# Design review: a nanobody against a DUF2218 domain-containing protein

The target is a DUF2218 domain-containing protein from Mycobacteriales.

Target sequence: MTHTVESVAVVQLDRAARYGKQLVSHLGRRTGSDWSQDDGSGWIDLDGGRATVAVENDGLALRLEAPHEDLDRLENVLGGHLARFVAVPAFSVVWTRSDNTAGSRQQNA

Starting nanobody, numbered sequentially along the chain: QVQLVESGGGLVQAGGSLRLSCAASGSIVSIYSMGWYRQAPGKQRELVAAIFSDGYILYADSVKGRFTLSRDNAKNTVYLQMNSLKPEDTAVYYCNVQNYPEYWGQGTQVTVSS

Predicted structure:
Amino acid sequence: MTHTVESVAVVQLDRAARYGKQLVSHLGRRTGSDWSQDDGSGWIDLDGGRATVAVENDGLALRLEAPHEDLDRLENVLGGHLARFVAVPAFSVVWTRSDNTAGSRQQNA
Amino acid sequence: QVQLVESGGGLVQAGGSLRLSCAASGSIVSIYSMGWYRQAPGKQRELVAAIFSDGYILYADSVKGRFTLSRDNAKNTVYLQMNSLKPEDTAVYYCNVQNYPEYWGQGTQVTVSS
């Protein structure tokens, strides 16, 4: 049926709307994106997959849909950029996948 | 402080149904991502289903079409309706607030007999 897998990460993060907008704008520059200030959410067209970034109460939810073989790469793109933008020691993004294979981790030193 | 109380487990024959409940303190369900996980003996805890603050629901591939997650914000309760149960669904089921991953209850046992 479908060969895409969903992967999600929820992070605690001050100023989540600012970082969410920054992430969406930066990564969507080539392939397309949109950020809705009123909804506190946006989407990013990533080659091979689609991401959603949404403000949660205490942070951000990152959602990714892509073929399994692309998940590690796209998780690292999305989570790695967020970690670099936040630039707080020990900040990490940990992914959980709908197929229950191990999601990746991106972490600042 | 966050408190989570799971209930609704039991023994059921294959093909049967159960409804699990997770009652949370305050308005945490409507504010935070909440999820159901399960752990069978000798296996790692795995995702079953999660609901996000915006209403989006993620299901593990193994339960799609059989399980339905819903939320009652007035009762601060998340429900997991489990239909077409299989012996492979036998596990202790836990709920968790994903923003506070250290809070796990005692869980509720679901046993599906053939």

All structures and binding outcomes here are computed predictions, not experimental measurements.

## CDR1 and CDR2 along the target's strands

In round 1, the binder bearing Leu58Lys is predicted to hold the target far less well than the running best, here the starting design. Leu58, in CDR2, rests against target Glu6 and Val8. Lysine could in principle pair with the glutamate, but the variant has no reliable placement on the target. A charge may be poorly tolerated beside the nonpolar valine.

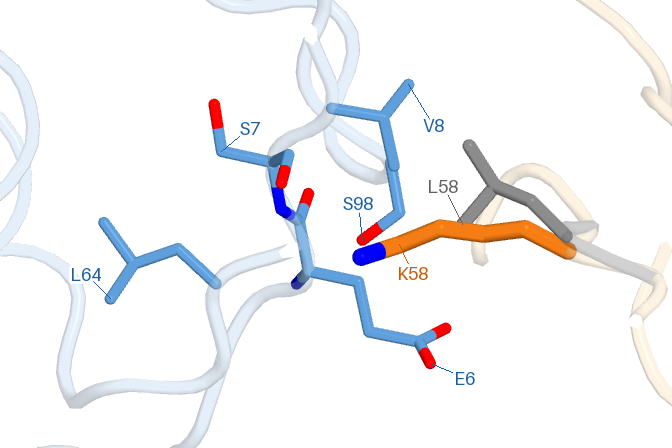
Leu58Lys laid onto the earlier design's pose, with the old side chain gray, the new one orange and target residues, including Glu6, Val8 and Ser98, blue. Only one of the repeated predictions is pictured each time, with dashes for its possible hydrogen bonds; some don't hold up in repeat predictions, and the text doesn't count them.

Round 2 combines Ile31Val with Leu58Tyr, and predicted affinity shows a steep decline from the running best. Ile31, in CDR1, only grazes target Asn57, so replacing the leucine with a larger, hydroxyl-bearing ring is the likelier cause. However, no dependable bound structure emerges, and the effects of the substitutions cannot be separated.

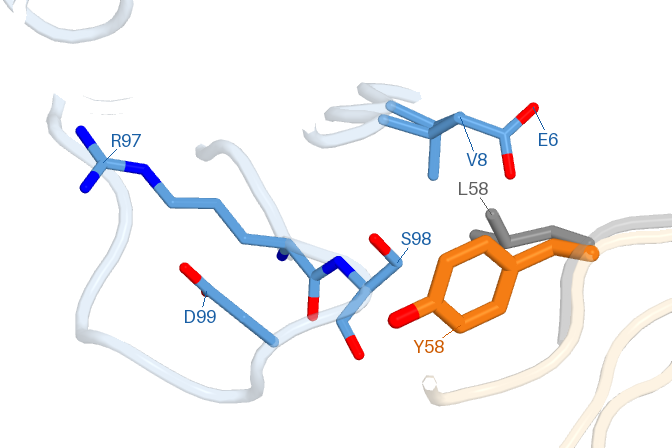
Leu58Tyr laid onto the earlier design's pose, near target Glu6, Val8, Arg97 and Ser98.

Given Ser33Asn, the round 3 variant is expected to fall far short of the running best in binding. Ser33, in CDR1, hydrogen-bonds to target Glu56. Asparagine can also donate a hydrogen bond, yet the binder's position becomes uncertain, suggesting that the longer amide fits this spot less well than a short hydroxyl side chain.

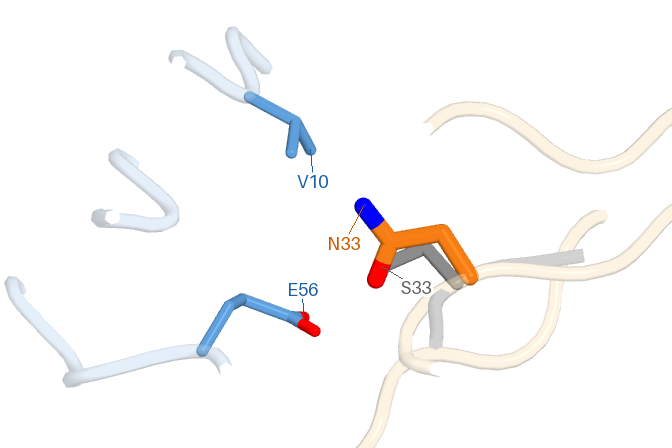
Ser33Asn laid onto the earlier design's pose, beside target Val10 and Glu56.

In round 4, Tyr56Thr greatly weakens predicted affinity. Tyr56, in CDR2, hydrogen-bonds to target Glu6 while lying against target Arg63. Threonine keeps a hydroxyl but probably lacks the reach and flat surface to do both jobs, although the modelled complex is too uncertain to confirm this.

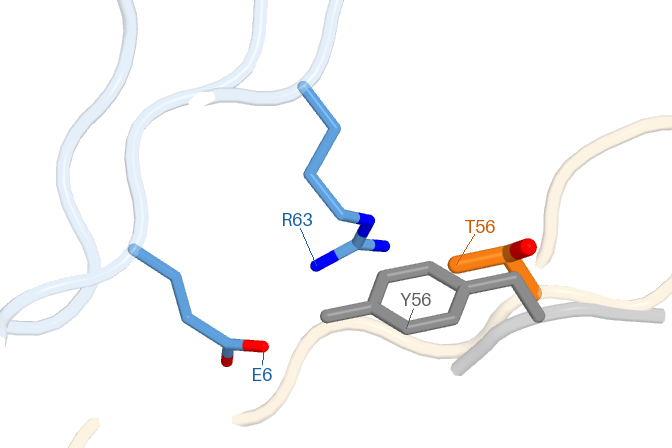
Tyr56Thr with target Glu6 and Arg63.

When Tyr32Ile is introduced in round 5, the modelled complex is weaker. This CDR1 side chain trades packing against target Asn57 for packing against target Val10, and neighbouring binder Ser33 loses its hydrogen bond to target Glu56. The new nonpolar contact apparently does not repay those losses.

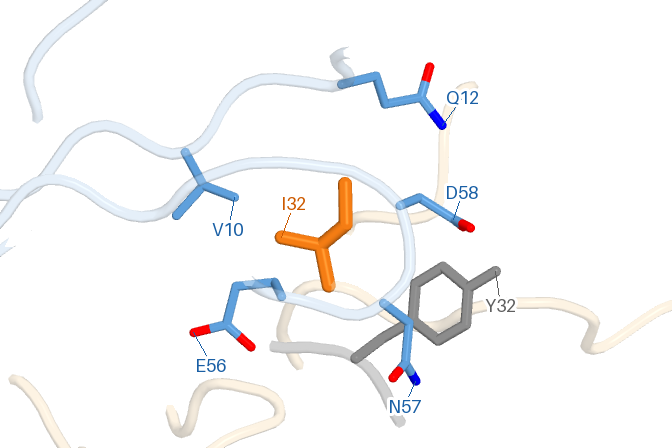
Tyr32Ile among target Val10, Glu56, Asn57 and Asp58.

Introducing Ser33Asn and Tyr56Trp in round 6 sharply lowers predicted affinity. The pair replaces side chains that hydrogen-bond to target Glu56 and Glu6, and no convincing binding arrangement results. Since Ser33Asn is already very damaging alone, this says little about tryptophan. The starting design remains the running best.

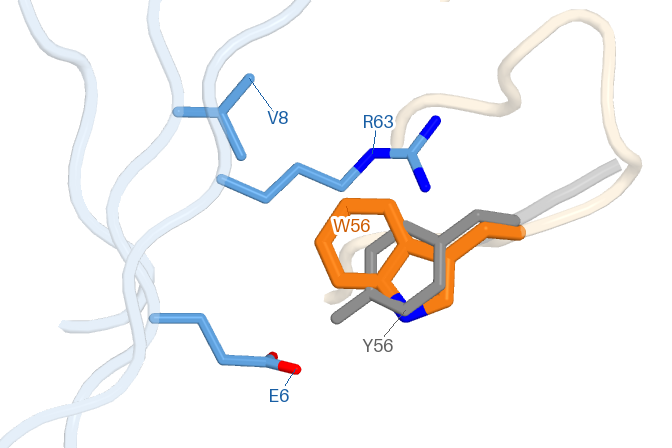
Tyr56Trp with target Glu6, Val8 and Arg63.

## CDR1 and CDR3 at the target's Asn57–Asp58 loop

In round 7, the binder bearing Ile31Lys is predicted to bind better than the running best. Lysine only brushes target Asn57, as isoleucine does, and binder framework Lys64 loses its salt bridge to target Glu6. The contacts do not explain the gain. Ile31Lys is carried forward.

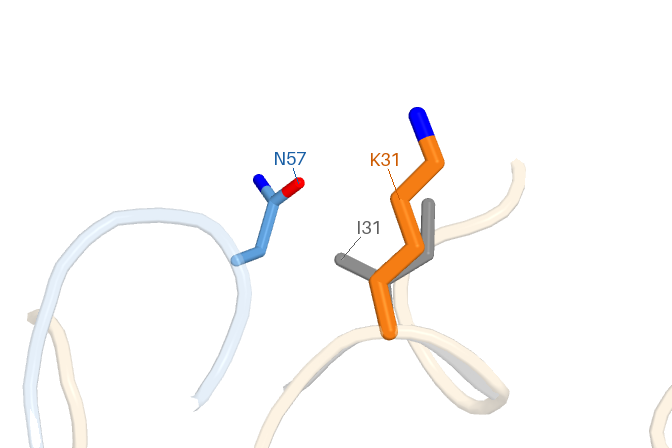
Ile31Lys beside target Asn57.

Round 8 pairs Gln98Met with Tyr100Arg in CDR3, and predicted affinity shows a large improvement over the running best. Methionine keeps glutamine's contact with target Val10 while offering it a less polar partner. Tyr100 packs against target Gln12 and hydrogen-bonds to target Asp58, whereas arginine forms a salt bridge with that aspartate.

Elsewhere, binder Asn99 gains a hydrogen bond to target Asp58 and binder Lys31 settles against target Asn57, though binder Leu58 loses contact with target Val8. Charge pairing and better nonpolar matching are both plausible contributors, but neither is isolated. Both substitutions join the running best.

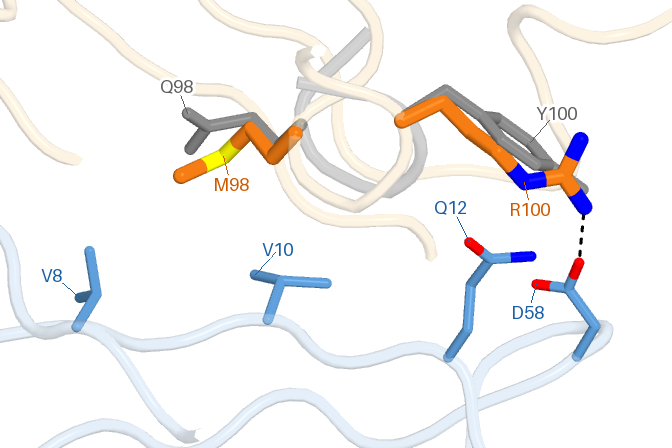
Gln98Met and Tyr100Arg with target Val8, Val10, Gln12 and Asp58.

## Contacts around target Glu56, Asp58 and Arg63

Given Tyr32Pro and Asp54Leu, the round 9 variant is expected to bind far more weakly than the running best. In that design, Tyr32 hydrogen-bonds to target Asn57 and packs against Asn57 and Asp58; proline makes no lasting contact. In CDR2, Asp54 forms a salt bridge with target Arg63, while leucine merely skims target Val55.

Binder Arg100 also loses its salt bridge. Gains elsewhere, including a hydrogen bond from binder Tyr56 to target Arg63 and the return of the binder's Lys64 salt bridge, appear insufficient to compensate.

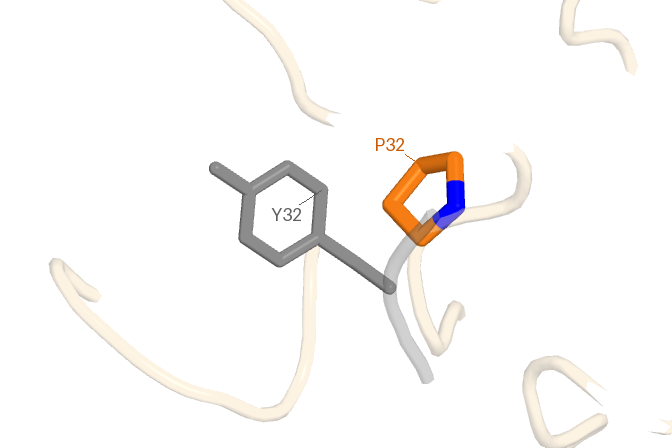
Tyr32Pro, with the old binder laid onto the new pose and no target residue close enough to be drawn.

In round 10, Tyr56Arg with Met98Leu greatly weakens predicted affinity. Arg56 forms a salt bridge with target Glu6 but brings its positive charge close to target Arg63, which may cancel the benefit. Leu98 still touches target Val10, yet binder Asn99 and Arg100 lose their bonds to target Asp58. Charge repulsion, a disturbed CDR3 or both could be responsible.

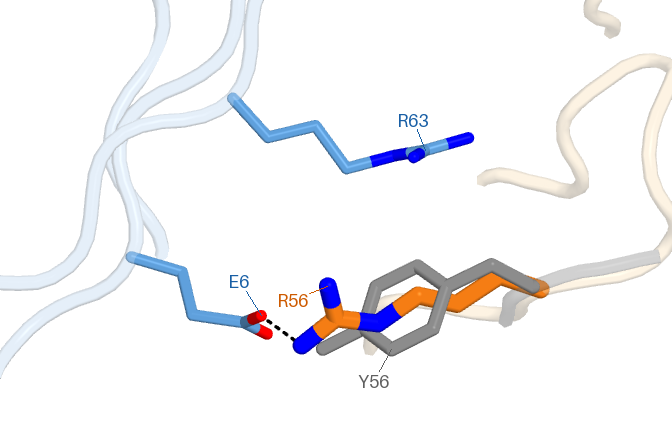
Tyr56Arg with target Glu6 and Arg63.

When Ser33Asn and Ser53Tyr are introduced in round 11, the complex is predicted to be much weaker. In the running best, both serines hydrogen-bond to target Glu56 through backbone and side chain. The variant cannot be placed with confidence. Larger residues may crowd the glutamate, but Ser33Asn alone could account for the result.

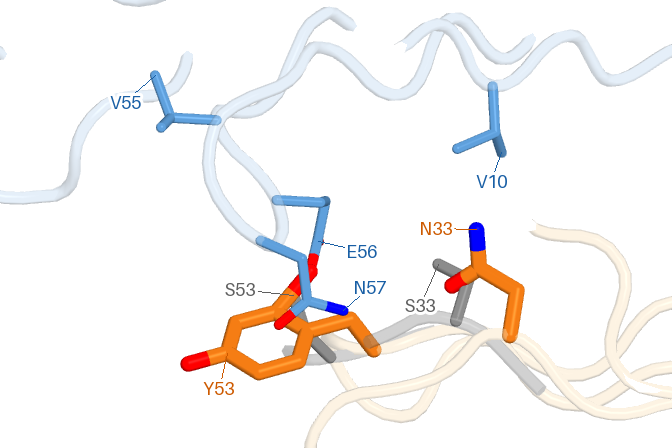
Ser33Asn and Ser53Tyr near target Val10, Val55, Glu56 and Asn57.

Introducing Tyr32Ile and Tyr56Leu in round 12 lowers computed affinity by a wide margin. Ile32 still meets target Asn57 and Leu56 still meets target Arg63, but the tyrosines' hydrogen bonds to target Asn57 and Glu6 disappear. So do the bonds from the binder's Ser53 backbone to target Glu56 and from binder Asn99 to target Asp58. Aliphatic packing seems a poor replacement for this pair of tyrosines.

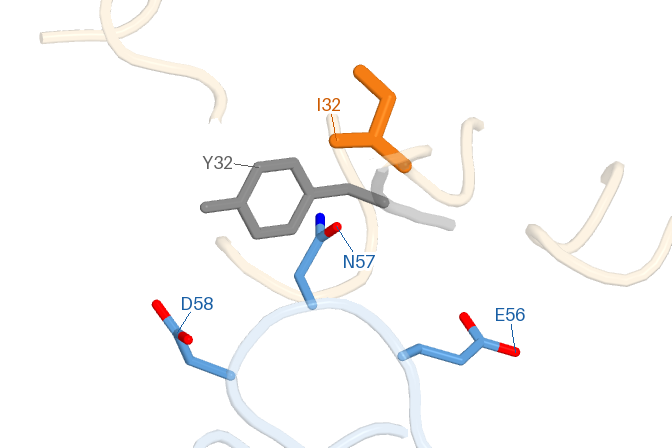
Tyr32Ile with target Glu56, Asn57 and Asp58.

In round 13, the binder bearing Pro101Ser is predicted to bind about as well as the running best. Neither residue at this CDR3 position makes sustained contact with the target, which probably explains the tolerance. Binder Asn99 switches its hydrogen bond from target Asp58 to the backbone of target Val10. The substitution is not kept.

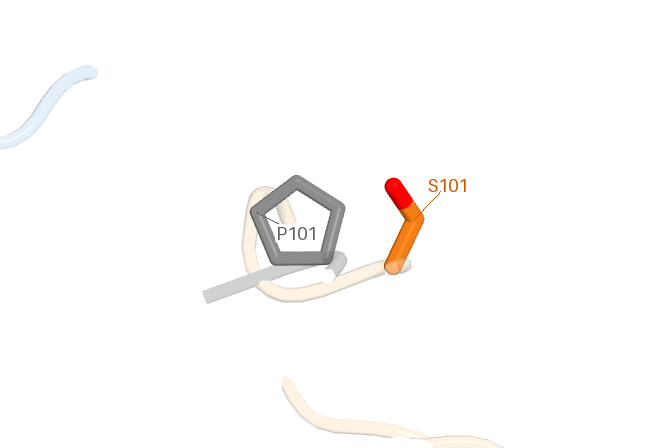
Pro101Ser, with no target residue near enough to be drawn.

## CDR2 and CDR1 across the strand face, from target Glu6 to Glu56

Round 14 tries Leu58Val, and predicted affinity shows essentially no departure from the running best. Leu58 now packs only against target Glu6, and valine preserves that contact, so the smaller nonpolar side chain seems to give up little. The running best retains leucine.

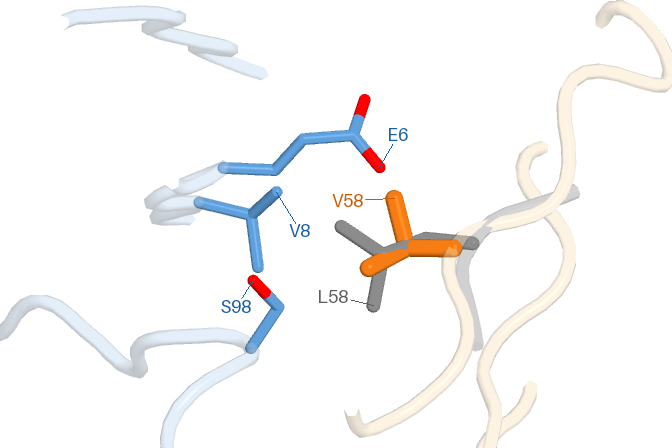
Leu58Val with target Glu6, Val8 and Ser98.

Given Ser53Lys and Asp54Tyr, the round 15 variant is expected to fall well below the running best in binding, a large loss. Lys53 keeps the backbone hydrogen bond and packing with target Glu56, but loses serine's side-chain bond and gains no salt bridge despite its charge. Tyr54 lies against target Ala54, abandoning the salt bridge to target Arg63, and binder Phe52 also loses touch with that arginine. Either substitution could drive the decline.

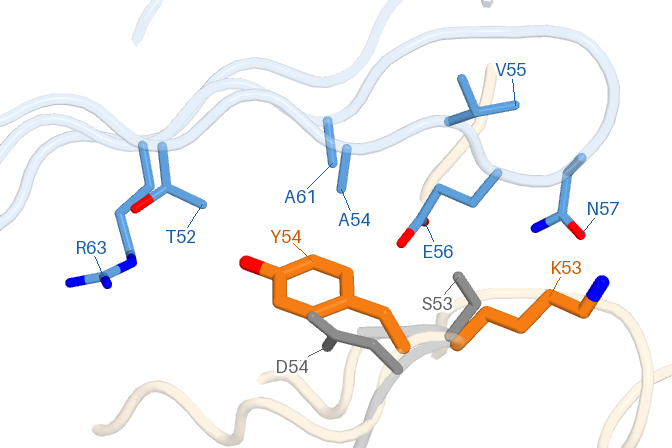
Ser53Lys and Asp54Tyr among target residues including Ala54, Glu56 and Arg63.

In round 16, Leu58Pro severely weakens predicted affinity. Leucine's contact with target Glu6 gives way to a complex with no trustworthy geometry. Proline restricts the backbone and lacks an amide hydrogen, so it may distort this end of CDR2. Smaller size is an unlikely explanation, since valine is tolerated.

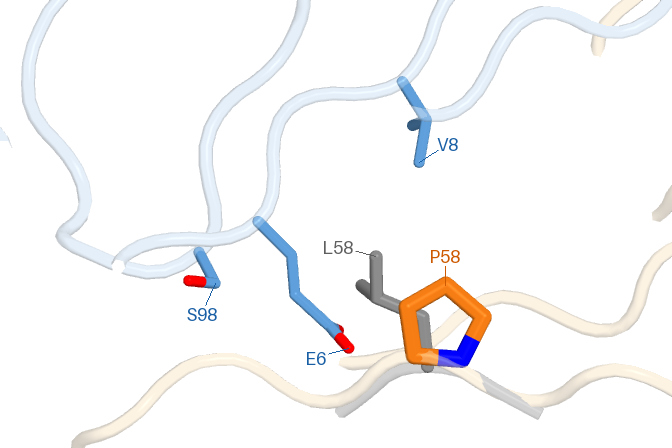
Leu58Pro with target Glu6, Val8 and Ser98.

When Lys31Tyr and Ser33His are introduced in round 17, the modelled complex is far weaker. Tyr31 gives up lysine's contact with target Asn57. His33 still touches target Val10 and hydrogen-bonds to target Glu56 through its side chain, but the backbone bond is gone, as is the hydrogen bond from binder Tyr32 to target Asn57. The bulkier pair may shift CDR1 out of position.

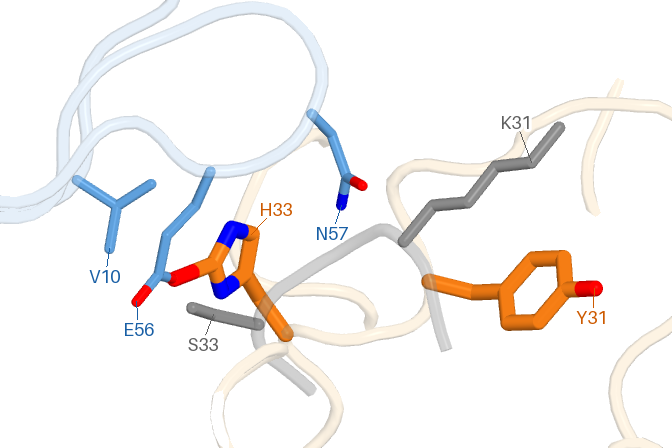
Lys31Tyr and Ser33His with target Val10, Glu56 and Asn57.

Introducing Ser33Thr and Leu58Phe in round 18 raises predicted affinity, and both are kept. Threonine preserves serine's packing against target Val10 and its backbone and side-chain bonds to target Glu56. Where leucine touches only target Glu6, phenylalanine also reaches target Val8, Arg97 and Ser98. Binder Asn99 trades target Asp58 for the backbone of target Val10.

The ring's wider coverage is a plausible source of the gain, though neither substitution is tested alone. The contrast with Leu58Tyr suggests that a ring hydroxyl is unwelcome here, but that variant has a different background and partner substitution.

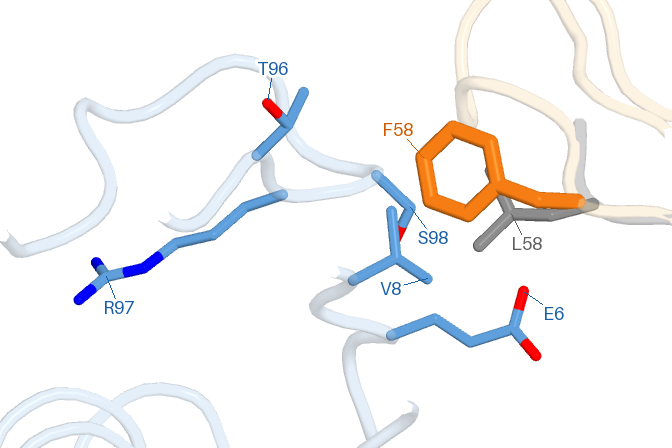
Leu58Phe with target Glu6, Val8, Thr96, Arg97 and Ser98.

## The interface as a whole

The best design overall carries Ile31Lys, Ser33Thr, Leu58Phe, Gln98Met and Tyr100Arg. It is predicted to bind far better than the starting design, with a confidently modelled interface.

Final sequence: QVQLVESGGGLVQAGGSLRLSCAASGSIVSKYTMGWYRQAPGKQRELVAAIFSDGYIFYADSVKGRFTLSRDNAKNTVYLQMNSLKPEDTAVYYCNVMNRPEYWGQGTQVTVSS

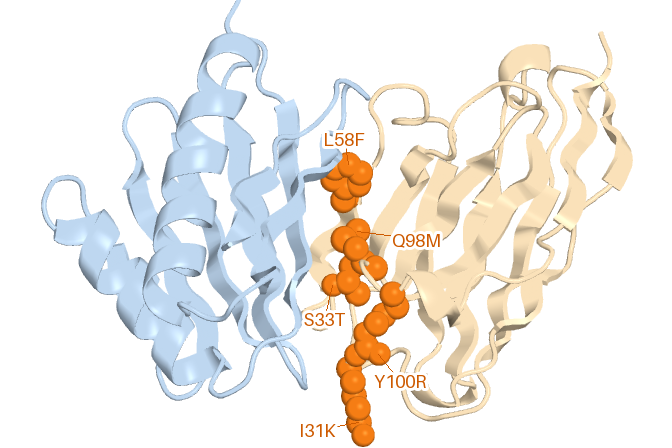
The whole final complex, with the target pale blue, the binder pale orange and side chains that differ from the start as orange spheres.

The predictions favor a binder that covers target Val8 and Val10 with nonpolar side chains and satisfies the polar residues around them. Binder Phe52, Phe58 and Met98 supply most of that cover. Small hydroxyl residues at binder positions 33 and 53 hold target Glu56, while Tyr32 and Tyr56 combine packing with hydrogen bonds to target Asn57 and Glu6. Binder Asp54 and Arg100 offer opposite charges to target Arg63 and Asp58.

Lysine is preferred to isoleucine at binder position 31 for reasons the contacts leave unclear, and position 101 accepts proline or serine. The binder's framework residues Glu46, Leu47 and Asp61 meet target Asn100, Thr96 and Ser98, respectively, but like Phe52 they are never varied.

The predictions argue most directly against asparagine at binder position 33, threonine at 56, isoleucine at 32, and lysine or proline at 58. With less certainty, because the substitutions come in pairs, they also favor keeping bulky side chains away from target Glu56, keeping positive charge away from target Arg63, and leaving an acidic residue at binder position 54.